Substitutions in a minibinder against peptide deformylase

A tyrosine on a target helix marks this site on bacterial peptide deformylase, the enzyme that removes the formyl group from newly made proteins. Around its ring lie nonpolar side chains, accessible backbone and several acidic residues.

Target sequence: MALRKILMEGDPLLRKKCRVVEKFDGRLAALFDDLKETLSAVEGLGLAAPQVGVLKRAALIVYDDKIFEVVNPEILETRGECVDDEGCLSVGDRRGLVRRPQYIKLKYFDRDGKERLLEAEDYFARVFFHEIDHLDGILFTDKIEEPESKPSQSNKKDKRSKNG

Starting binder, 72 residues: MTERERLRAELNRIARVAKTYIRMMEKFKRPDPDLIRESKRLVAQAERLGRAGDYAAGIRILHEADEKMPLI

The predicted pose of the binder on its target:
């Protein structure tokens, strides 16, 4: 169990598509143990394997006192849309408003290869979309929307205050 | 749905999200009590604005709290 270096925006590994996990073995278990320690040290909500330089379709999510070890996720259904603020351990201090579906139905496997089915809404769903994007080499900064898409006026210096 | 009804629903949704992340922050190994207190203050302020019918102002306050959410 060890802390891993989190790769930052600009690193080409963050832009690669990750490979399907075929073996649910001790190396996968060690990866999740390392992701858990690393995420706990920075107190974030999610950390995907490519963020620590491992190009496998695996991600750790911690939400509402629960831990989700997500392997080979498959989105089965989405509904609705909402816009909320996002930040990322790989993107420094930058945050932004991102439009995503409000609801996800997700199939995935845990570290032992047991199939899991999950339904989530709102910010809980958003964390899964964010981490799954990492597995496809997508950063939230690719999806930032400007506040001016809302029917409100603001000056350039105050654009964060015009989210709603 | 009217614009007011839409704004009220949005305020309630964002407030629910903010309360959830506050609960999560409270359970971290090393909670930041100042951040948690400030986040709770912002949610309470937004909810007071919502009860007064000022949904747009409440939403703006909740977005300020969003800037303090844990990273994903």
């Amino acid at each position: 169990m060890a802390l891993r270096k989190i790769l930052m925006e600009g690193d080409p590994l963050l832009r690669k598509k990750c490979r399907v996990v075929e073996k649910f073995d001790g190396r996968l278990a060690a990866l999740f143990d390392d992701l858990k320690e690393t995420l706990s040290a920075v107190e974030g909500l999610g950390l995907a394997a490519p963020q620590v330089g491992v190009l496998k379709r695996a991600a750790l999510i911690v939400y509402d006192d629960k831990i989700f070890e997500v392997v080979n996720p498959e989105i089965l259904e989405t509904r609705g849309e909402c816009v909320d603020d996002e930040g990322c351990l790989s993107v420094g201090d930058r945050r932004g408003l991102v439009r995503r579906p409000q609801y996800i139905k997700l199939k995935y496997f845990d570290r032992d290869g047991k199939e899991r089915l999950l339904e989530a809404e709102d910010y809980f769903a958003r964390v899964f979309f964010h981490e799954i994007d990492h597995l496809d080499g997508i950063l939230f900064t690719d999806k930032i929307e400007e506040p001016e898409s809302k029917p409100s006026q603001s000056n350039k210096k105050d654009k964060r205050s015009k989210n709603g | 749905m009217t614009e007011r009804e839409r704004l009220r629903a949005e305020l309630n949704r964002i407030a629910r999200v903010a309360k959830t992340y506050i609960r999560m922050m409270e359970k971290f190994k090393r909670p930041d009590p100042d951040l948690i207190r400030e986040s709770k203050r912002l949610v309470a302020q937004a909810e007071r604005l919502g009860r007064a019918g000022d949904y747009a102002a409440g939403i703006r306050i909740l977005h300020e709290a969003d800037e303090k959410m844990p990273l994903i």

Nothing here is measured: the complexes are predicted, and each outcome is computed from the modelled interface.

The tyrosine is target Y123. At the start, the binder's first helix runs past it and target D122, Y63 and D64. Its third helix lies near target D84, and its tail, ending in I72, pairs with the backbone of target L45 and G87.

Round 1. H63R, in the third helix, ranks about level with the starting design. The histidine has no consistent partner, while the arginine hydrogen-bonds to the backbone of target V83. Binder I72 loses its contact with target L45 and its hydrogen bond to target H130, which may offset that gain. The substitution is not kept.

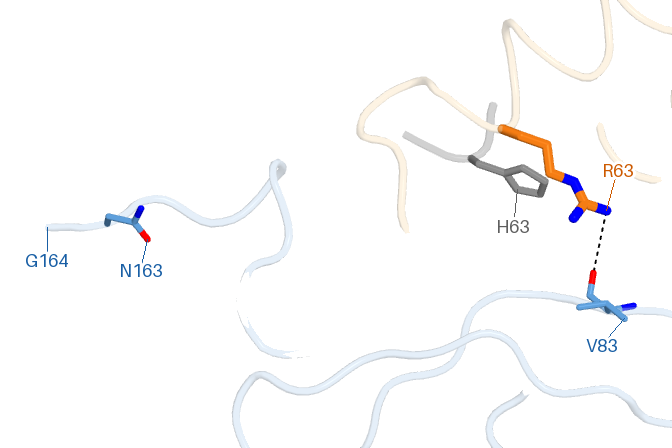
H63R near target V83, with the old side chain gray, the new one orange and target residues blue. Here and below, any dashes link polar atoms that lie close in one sampled model; the text follows the consensus of the predictions, so the two can differ.

Round 2. Y21L, in the first helix, gives a much higher predicted affinity. The tyrosine makes no stable contact, whereas the leucine rests against target Y123. A smaller, wholly nonpolar side chain probably fits better beside that ring. This becomes the best design so far.

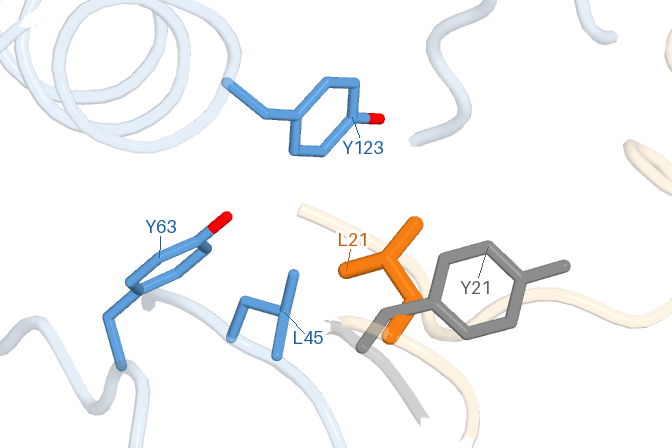
Y21L with target L45, Y63 and Y123.

Round 3. K27M, in the first helix, leaves predicted affinity essentially unchanged. Methionine gives up the salt bridge to target D65, while binder M24 picks up target V62. Either the ion pair is worth little or the new packing compensates. K27 stays.

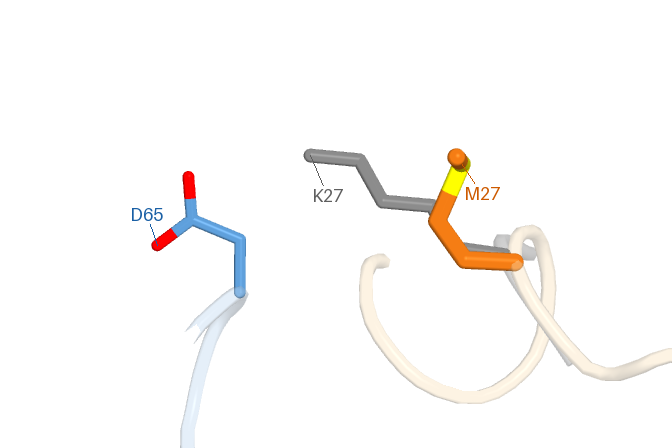
K27M with target D65.

Round 4. R6L, early in the first helix, is computed to be neutral. The arginine only grazes target E148 and the leucine finds no lasting contact, so little seems at stake here. R6 is retained.

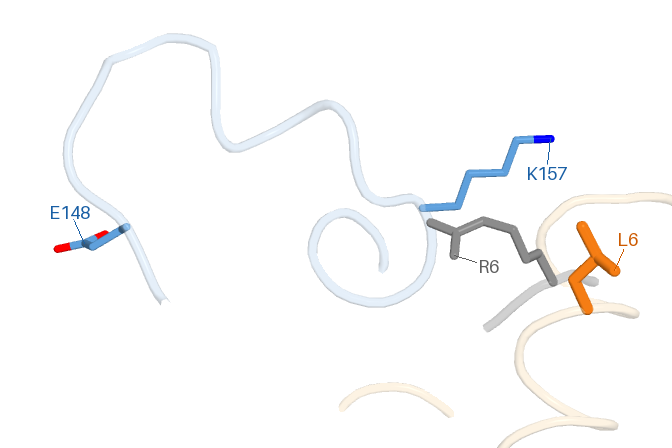
R6L with target E148 and K157.

Round 5. L21F ranks worse than the best design so far. Phenylalanine keeps the contact with target Y123 and adds target L45, so lost packing is not the explanation. Taken with the original tyrosine, the result suggests that an aromatic ring suits this space poorly.

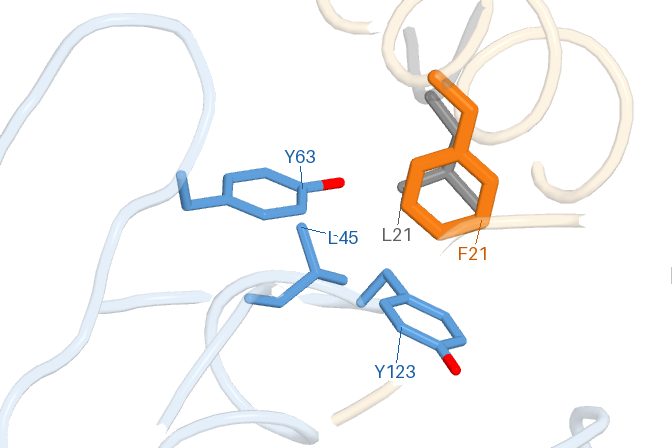
L21F with target L45, Y63 and Y123.

Round 6. For H63I, the predicted effect is negative. In the current design the histidine lies against target L97, and isoleucine does the same. The contacts do not account for the difference, and H63 stays.

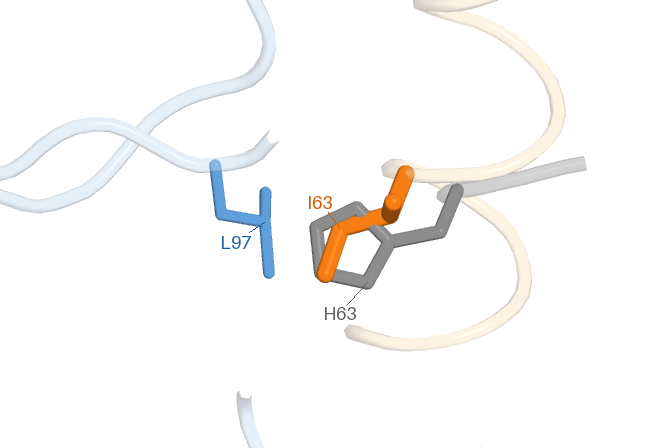
H63I with target L97.

Round 7. With L21M, predicted affinity decreases. Methionine reaches target L45 and Y63 as well as Y123, yet touching more residues again fails to help. Leucine is kept, and its compact, branched shape may fit better than either a ring or a flexible chain.

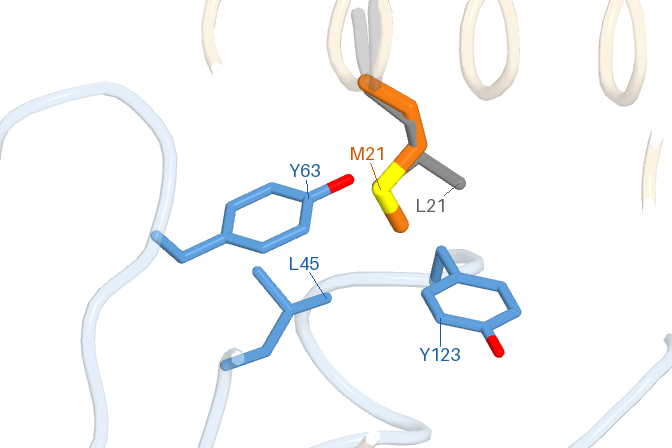
L21M with target L45, Y63 and Y123.

Round 8. R13E in the first helix and I72L at the C-terminus are together computed to be strongly unfavorable. Binder R13 forms a salt bridge with target D84 and a hydrogen bond to the backbone of target V83. Glutamate loses both and puts a negative charge near target D122. Leucine at 72 adds packing against target L45 and R126 and keeps the backbone bond to target G87, but loses the one to G46. Charge reversal beside an acidic patch is a plausible cause, though the two effects cannot be separated. Both substitutions are dropped.

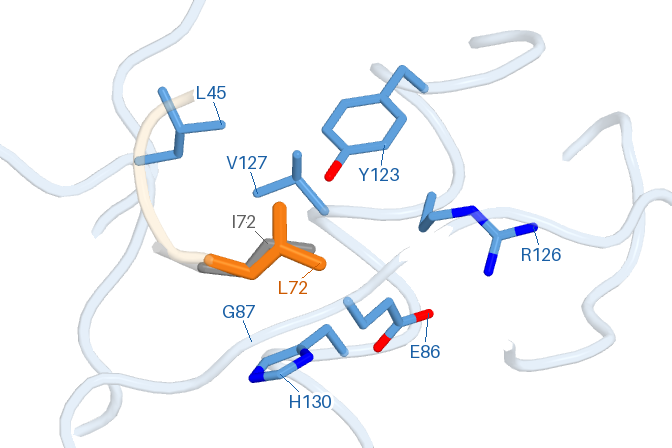
I72L with target L45, E86, G87, Y123, R126, V127 and H130.

Round 9. E10A, in the first helix, lowers predicted affinity and is set aside. The glutamate only brushes target V83, and alanine has no regular partner. Elsewhere, binder R13 loses its salt bridge to target D84, and binder D66 now sits near that same acid. These indirect changes may outweigh new packing by binder L21 and M24.

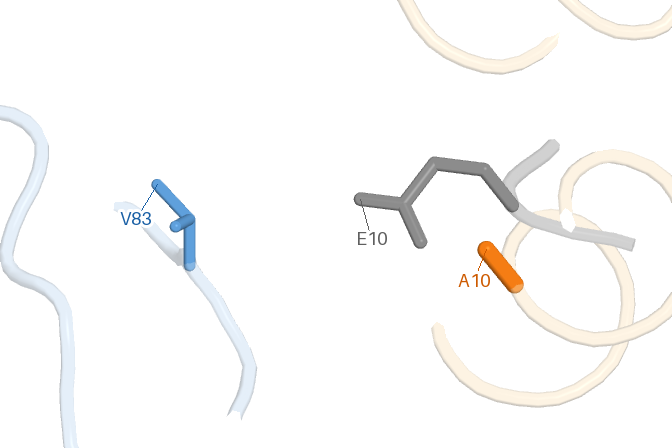
E10A with target V83.

Round 10. V17D in the first helix and E67T in the third together raise predicted affinity. The aspartate still lies against target Y123 and adds a hydrogen bond to its backbone, despite the nearby negative charge of target D122. Where E67 hardly reaches target R95, threonine makes a backbone hydrogen bond to it and contacts target D85.

The neighbors shift too. Binder L21 gains target L45, binder M24 gains target V62, and binder H63 bonds to the backbone of target V83. Binder D66 parts from the like-charged target D85, while binder R13 loses its salt bridge to target D84. Neither substitution can take the credit alone, and both enter the best design so far.

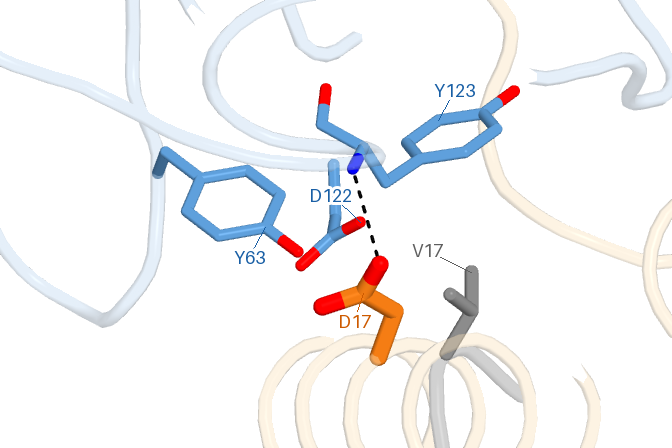
V17D with target Y63, D122 and Y123.

Round 11. D66M, in the third helix, is computed to be favorable. The aspartate holds a negative charge close to target D84. Methionine instead settles against target D84 and Y123, preserving the backbone hydrogen bond to target R95. Trading repulsion for packing probably explains the gain, even though binder D17 is now near target D84. M66 is carried forward.

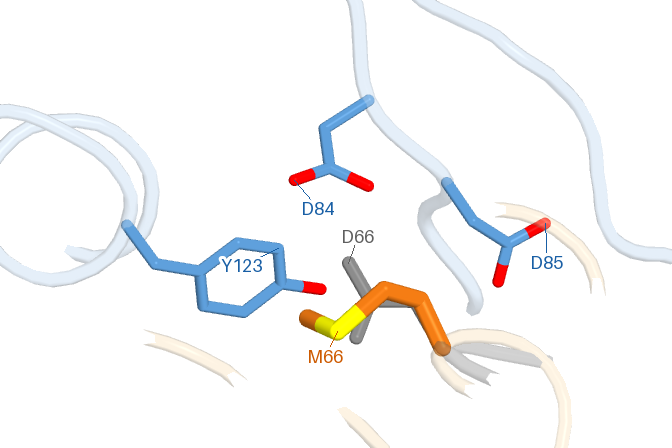
D66M with target D84, D85 and Y123.

Round 12. T67D with I72L ranks about the same as the best design so far. The aspartate gains a salt bridge to target R95 but sits near the acidic target D85. Leucine keeps the contacts of isoleucine and adds target L45. Its apparent tolerance here hints that R13E is the larger liability in round 8, although I72L is not tested alone. Neither substitution is kept.

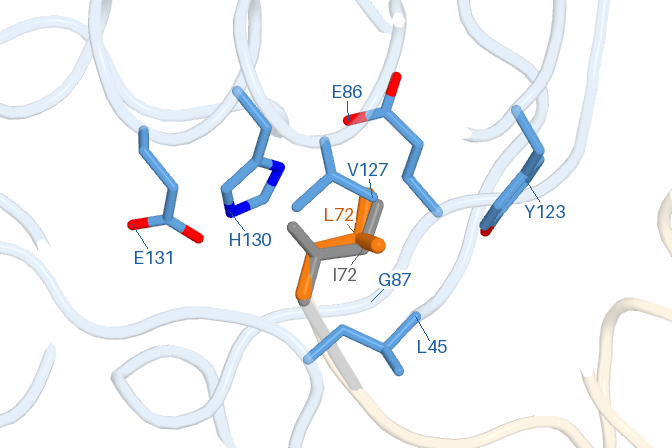
I72L with target L45, E86, G87, Y123, V127, H130 and E131.

Round 13. R30Y, in the loop after the first helix, has no clear predicted effect. Both side chains merely skim target E43, as expected of a position at the rim of the interface. R30 remains.

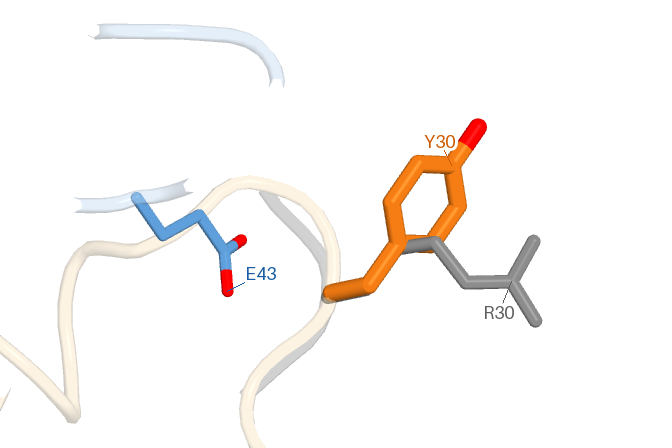
R30Y with target E43.

Round 14. Predicted affinity holds steady with L71I, in the tail. Both isomers pair with the backbone of target L45 and lie against target G87, C88 and L89. Backbone hydrogen bonds from binder M69 to target R95 and from binder I72 to target G87 disappear, as does the contact of binder R13 with target Q102. Why these losses cost so little is unclear. L71 stays.

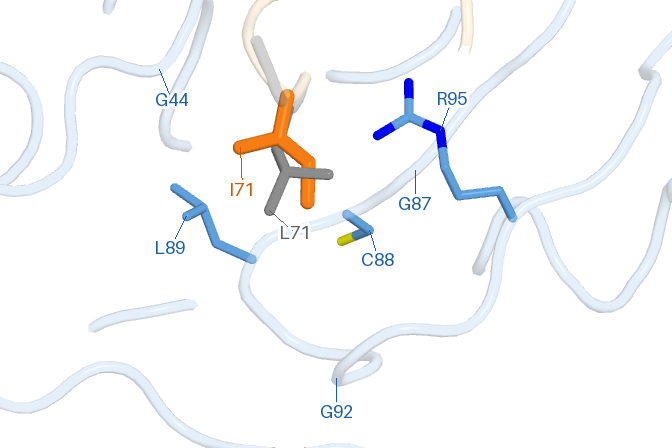
L71I with target G87, C88, L89 and R95.

Round 15. F28K, just past the first helix, is computed to be neutral and is not adopted. Lysine leans on target E43 as phenylalanine does, but the opposite charges form no salt bridge, which may be why nothing is gained. Binder R13 again loses touch with target Q102.

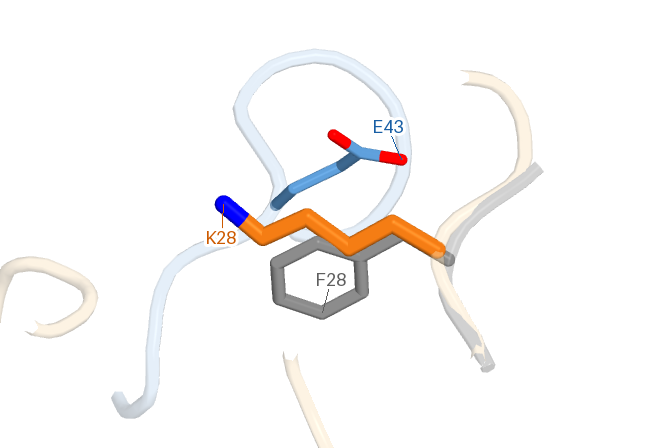
F28K with target E43.

Round 16. L71R makes little difference to predicted affinity. Arginine preserves the backbone pairing with target L45 and the packing against target G87, C88 and L89, and adds a hydrogen bond to the backbone of target G92. Its aliphatic stem apparently stands in for leucine, which is retained.

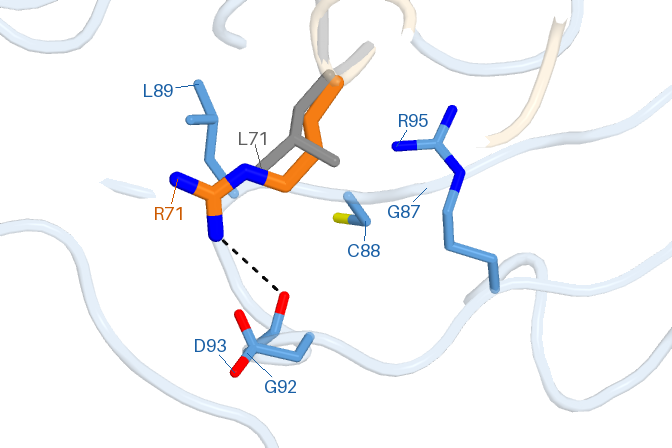
L71R with target G87, C88, L89 and G92.

Round 17. M24F, in the first helix, ranks on a par with the best design so far. Phenylalanine keeps target L45 and V62 but gives up Y63 and D64, and binder R13 loses target Q102. The shared nonpolar contacts may be the ones that matter. M24 stays.

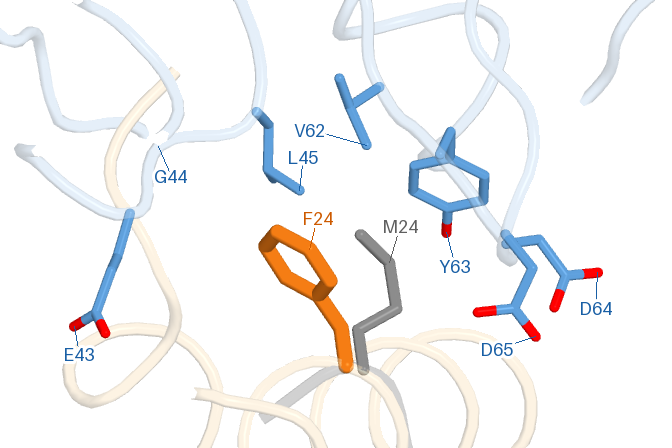
M24F with target L45, V62, Y63 and D64.

The best design overall is that of round 11, carrying V17D, Y21L, D66M and E67T. It ranks far better than the start, and its interface is predicted with confidence.

Final sequence: MTERERLRAELNRIARDAKTLIRMMEKFKRPDPDLIRESKRLVAQAERLGRAGDYAAGIRILHEAMTKMPLI

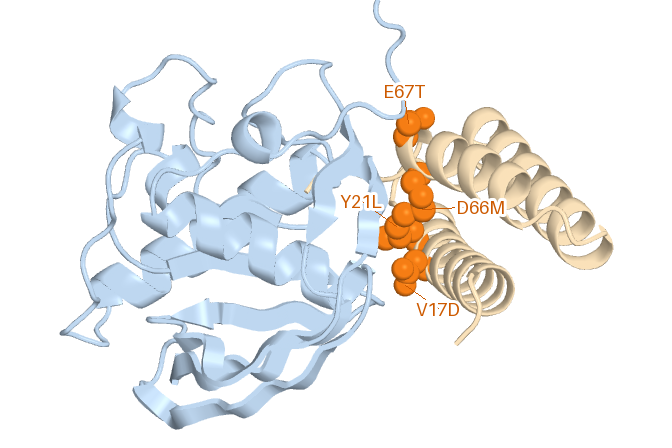
The final complex, with the target pale blue, the binder pale orange and side chains that differ from the start as orange spheres.

The predictions favor a binder that surrounds target Y123 with well-fitting side chains. At binder position 21, leucine is preferred to tyrosine, phenylalanine or methionine. At 66, methionine is preferred to an acid facing target D84. Binder D17 and T67 are favored as a pair, and both add hydrogen bonds involving backbone atoms.

The modelled tail pairs with the backbone of target L45 and G87 and sets an aliphatic residue 72 against target Y123, V127 and H130. Binder position 71 accepts leucine, isoleucine or arginine, and 24 accepts either large nonpolar side chain tried. Positions 6, 27, 28 and 30 tolerate their tested replacements.

The predictions argue against isoleucine at binder position 63, alanine at 10 and, less certainly, glutamate at 13, where arginine joins binder R16 in salt bridges to target D122. New acids near target D84 and D122 call for caution, although binder D17 suggests that one making its own hydrogen bond can be accommodated.